Interviewer: The target is a NUDIX domain-containing protein from Streptomycetaceae: MSKPWMPREEFVKTLPRALHGCGVLLFDPVGRLLLLHDSYSESRAAQGWPQRWWAPGGLLDAGEAPVDGARRELLEETGLRMDGPLVPIGVDFLPPAEGWPPVTTYFFCGGALTWQQVESITLSEEHDDHQFRQLSEWEDPLSSTMHGRLTALVAAHATGRQVILHCGRPM

The starting nanobody, numbered sequentially like the target, is: EVQLVESGGGLVQPGRSLTLSCAASGSISSRRLMGWYRQAPGKQRELVAAIHSTSTLYADSVKGRFTISRDNAKNSIYLQMNSLRPEDTALYYCARFHHLDLFNIYWGQGTQVTVSS

Designer: All structures and binding changes here are computed, not measured.

Interviewer: How would you characterise the first round, R31L in the binder's CDR1?

Designer: Favourable: predicted binding improves, making this the working design. Arginine forms salt bridges with target D61 and E76 but sits near the positive R72. Leucine instead rests against target Y40 and E126. Relief from repulsion may outweigh the lost bridges in this setting.

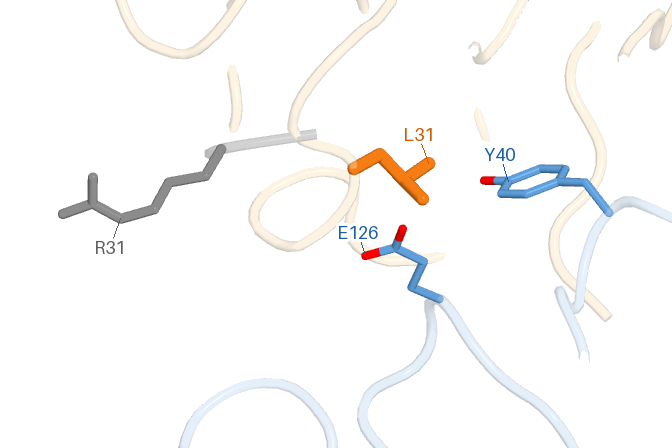
R31L near target Y40 and E126, with the old binder overlaid on the new pose (old side chain gray, new orange, target blue). Here and below, any dashes link polar atoms that lie close in one sampled model; only those that persist from model to model count as bonds in the text.

Interviewer: Is the effect of R32Y with L33V, in CDR1, positive, negative or null?

Designer: Strongly negative for predicted affinity. Beforehand, R32 pairs with target D61, close to R72, and L33 touches target L59 and W100. The variant cannot be placed reliably, so lost charge pairing and hydrophobic bulk are only possible explanations.

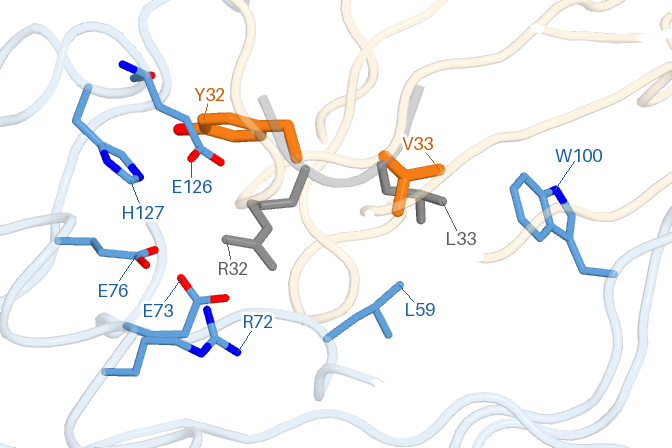
R32Y and L33V overlaid on the earlier pose, near target L59, R72, W100 and E126.

Interviewer: Summarise the consequence of H98Q in CDR3.

Designer: Essentially unaltered binding in the model, so histidine stays. Both side chains lie against target W54, suggesting that this contact does not require a ring.

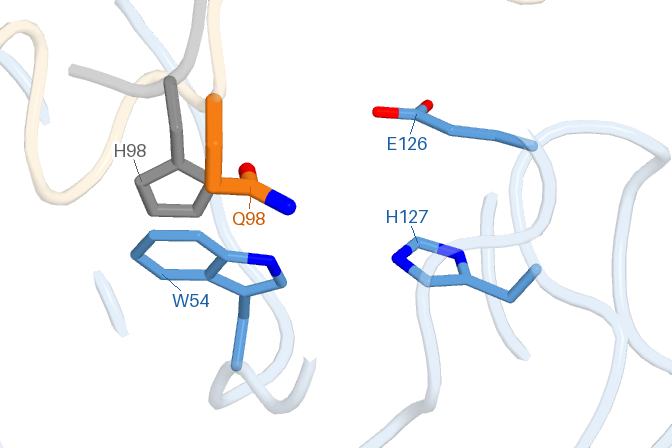
H98Q with target W54, E126 and H127.

Interviewer: Is binding preserved with G26S in CDR1 and D101E in CDR3?

Designer: Yes, essentially preserved in the prediction, and neither is kept. Position 26 only grazes target E125 either way. Glutamate at 101 retains contact with target W54 but loses aspartate's salt bridge to R52. New contacts elsewhere, including with target S41, may compensate.

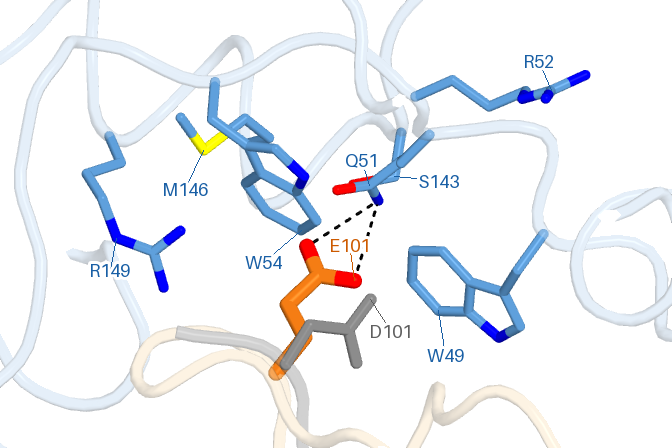
D101E with target W49, R52, W54 and M146.

Interviewer: Characterise S30N in CDR1 with H52L in CDR2.

Designer: Unfavourable: predicted binding suffers. Position 30 stays at the fringe of target E125 and E126, and leucine touches target L59 as histidine does. These similar contacts do not explain the decline.

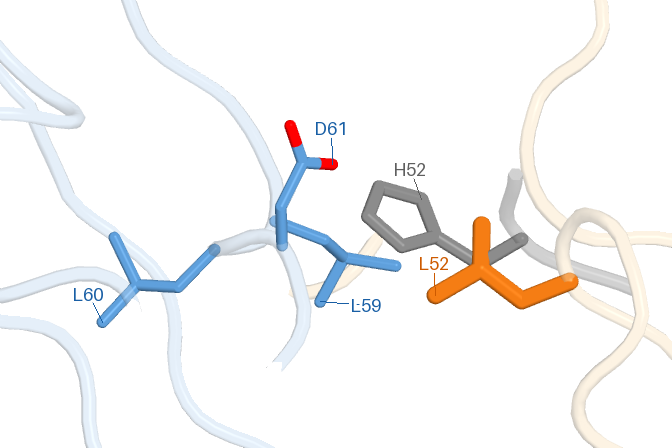
H52L with target L59, L60 and D61.

Interviewer: Which way do H52F and H98V together move affinity?

Designer: The predicted effect is negative. Phenylalanine keeps target L59 and adds L60, while valine still meets target W54. However, the binder shifts, and its H99 loses contact with target C22, G58 and L59. That rearrangement may be the cost, and either replacement could cause it.

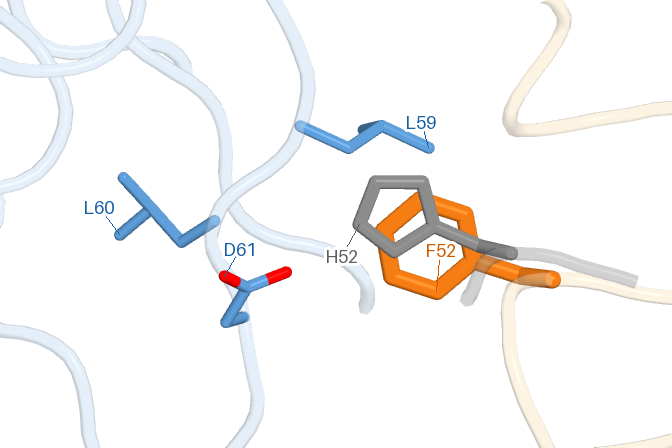
H52F with target L59, L60 and D61.

Interviewer: Summarise the round combining F103L and I105P in CDR3.

Designer: Greatly enhanced binding is predicted, and both enter the working design. Leucine lies against target A97 and E98, as phenylalanine does. Position 105 trades a faint contact with target R44 for one with W49. The contacts leave the gain unexplained. Proline might stiffen the loop usefully, but its effect is not isolated.

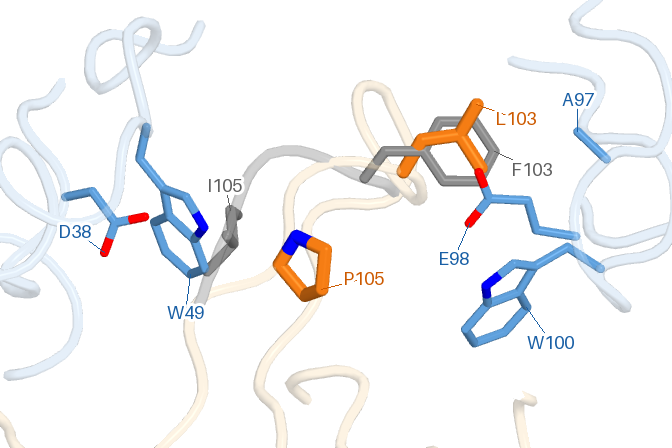
F103L and I105P with target W49, A97, E98 and W100.

Interviewer: Is binding preserved with L100W and P105G, also in CDR3?

Designer: No, it is predicted to fall. Binder L100 nestles against target W54, T105 and F107. Tryptophan loses T105, reaches target G23, A55 and M146, and hydrogen-bonds to the A55 backbone. Its bulk, or glycine's flexibility, may outweigh those additions.

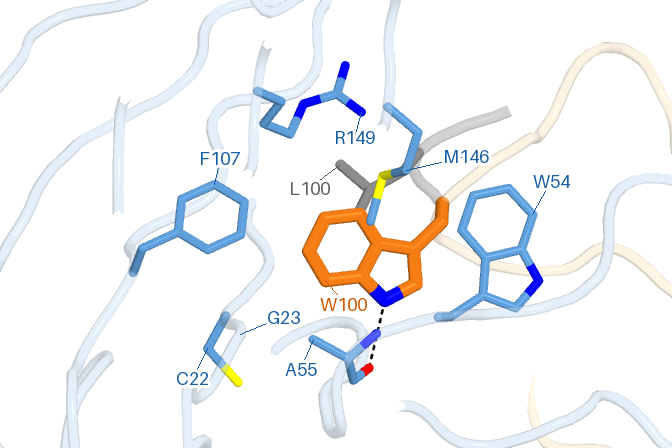
Binder L100W with target G23, W54, A55, F107 and M146.

Interviewer: How would you characterise L100F with L103D?

Designer: Unfavourable: modelled binding suffers. Phenylalanine keeps leucine's contacts with target W54, T105 and F107. Aspartate gives up the packing against target A97 and E98 and puts negative charge beside E98. Repulsion is plausible, though a ring at 100 may also cost something.

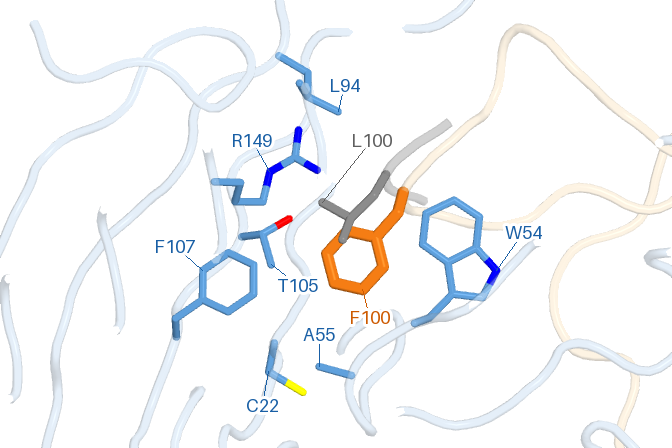
L100F with target W54, T105 and F107.

Interviewer: Is F97Y, in CDR3, positive, negative or null?

Designer: Sharply negative for predicted affinity. Either ring contacts target W100, but binder R32 loses its salt bridges to target E77 and E126. Tyrosine adds only a hydroxyl, so accommodating that polar group may disturb the wider interface.

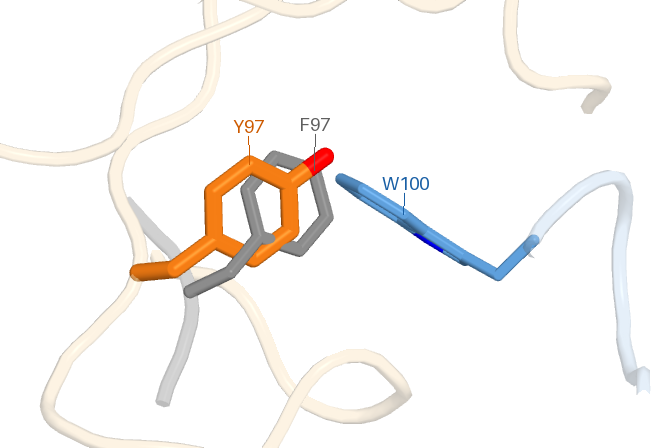
F97Y with target W100.

Interviewer: Summarise L31R in CDR1 with N104M in CDR3.

Designer: Enhanced binding is predicted, and this becomes the working design. By now L31 has no stable target contact, and arginine restores the bridges to target D61 and E76, still near R72. Where asparagine only brushes target W49, methionine settles against it, and its backbone hydrogen-bonds to target R44. Since leucine is preferred at 31 in the first round, the gain may come from methionine or from arginine's altered surroundings.

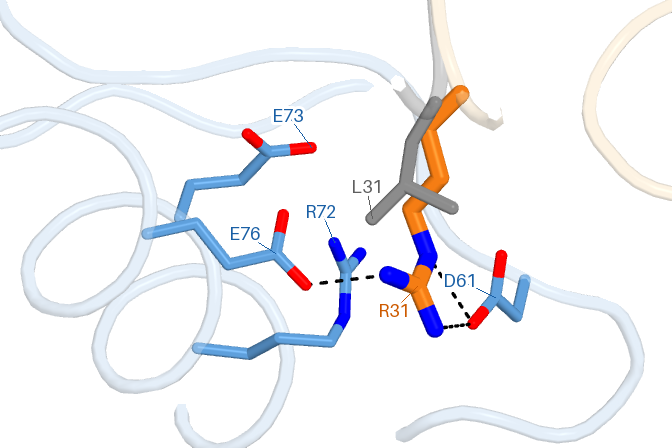
L31R with target D61, R72, E73 and E76.

Interviewer: Is binding preserved with R31W and the CDR3 replacement H99Y?

Designer: No, the model has it reduced. Tryptophan exchanges arginine's salt bridges for contact with target Y40 and E126. Tyrosine keeps histidine's contacts with target G58, L59 and T105, loses V103, and hydrogen-bonds to the C22 backbone. Leucine at 31 also gives up those bridges yet fares well, so ring bulk at either position may matter.

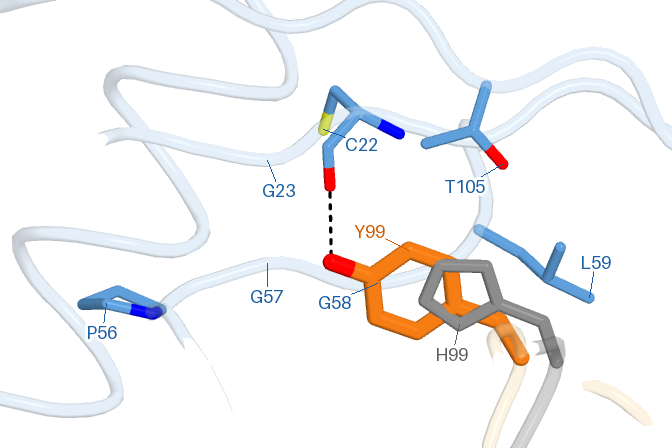
H99Y with target C22, G57, G58, L59 and T105.

Interviewer: Characterise R32H in CDR1 with Y106E in CDR3.

Designer: Very unfavourable: predicted binding suffers badly. Histidine hydrogen-bonds to target Y40 and still touches E126, but arginine's salt bridge is gone. Tyrosine at 106 lies across target Y40, S43, R44 and Q47, a surface that glutamate hardly reaches. Both losses could contribute.

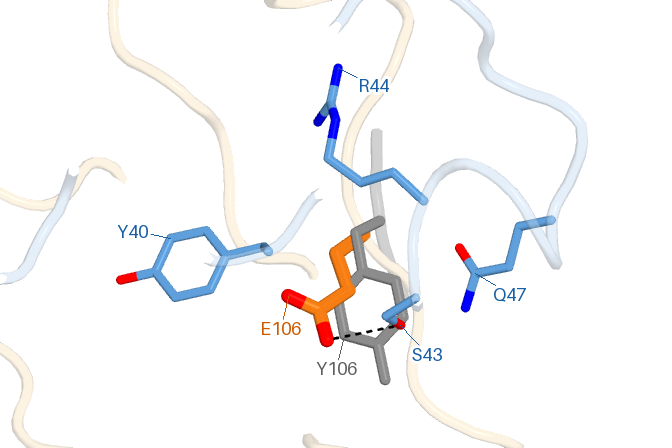
Y106E with target Y40, S43, R44 and Q47.

Interviewer: Is the effect of L102D, in CDR3, positive, negative or null?

Designer: Strongly negative in the prediction. Leucine sits against target W100, whereas aspartate pairs with target R44 and touches W54. The new salt bridge apparently cannot replace the hydrophobic contact.

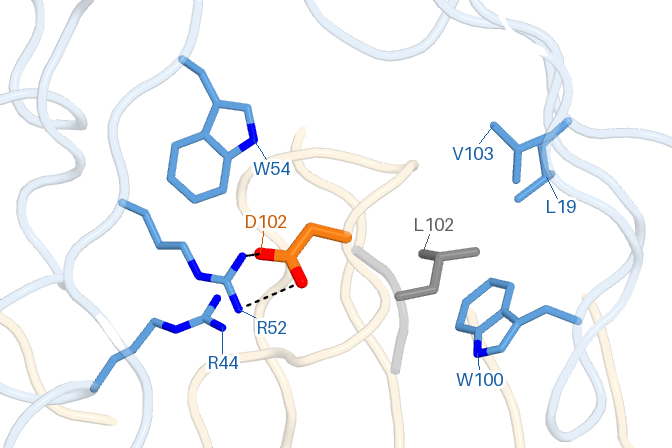
L102D with target R44, W54 and W100.

Interviewer: Summarise the consequence of G26N with L102Q.

Designer: Much reduced binding is expected. Asparagine hydrogen-bonds to target Y40, as glycine's backbone does, while glutamine leaves target W100 and finds no lasting partner. Together with L102D, this suggests that even an uncharged polar residue suits 102 poorly, although G26N may contribute.

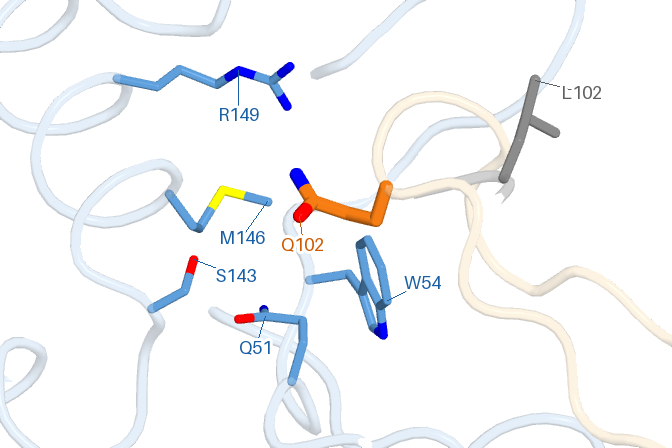
L102Q near target Q51, W54, M146 and R149, with the old binder overlaid on the new pose.

Interviewer: Which design ranks highest overall?

Designer: The working design from round eleven, predicted to bind far better than the start. It carries F103L, N104M and I105P, with arginine back at 31: EVQLVESGGGLVQPGRSLTLSCAASGSISSRRLMGWYRQAPGKQRELVAAIHSTSTLYADSVKGRFTISRDNAKNSIYLQMNSLRPEDTALYYCARFHHLDLLMPYWGQGTQVTVSS

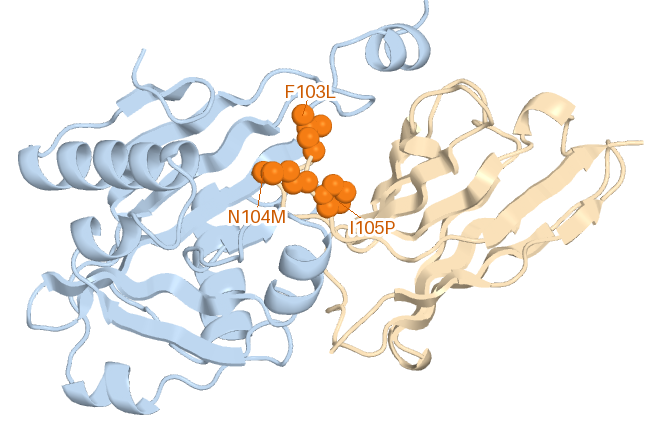
The final complex, target pale blue and binder pale orange, with side chains that differ from the start as orange spheres.

Interviewer: What does this target want from a binder?

Designer: The predictions favour hydrophobic cover for target W100, especially from binder F97 and L102, with L33 alongside. Elsewhere in CDR3, they favour H99 against target G58 and L59, leucine at 100 by target W54, and aromatic Y106 across target Y40 and the neighbouring helix. L103, M104 and P105 form the preferred stretch, though their individual shares are unknown.

Binder R32 and R96 supply positive charge for target E126, and R96 also pairs with target D38. The choice between arginine and leucine at 31 appears to depend on context.

The predictions argue most clearly against a hydroxyl on the ring at 97 and polar residues at 102. With less certainty, because the replacements come in pairs, they disfavour acids at 103 or 106, larger rings at 99 or 100, and giving up R32 or H52.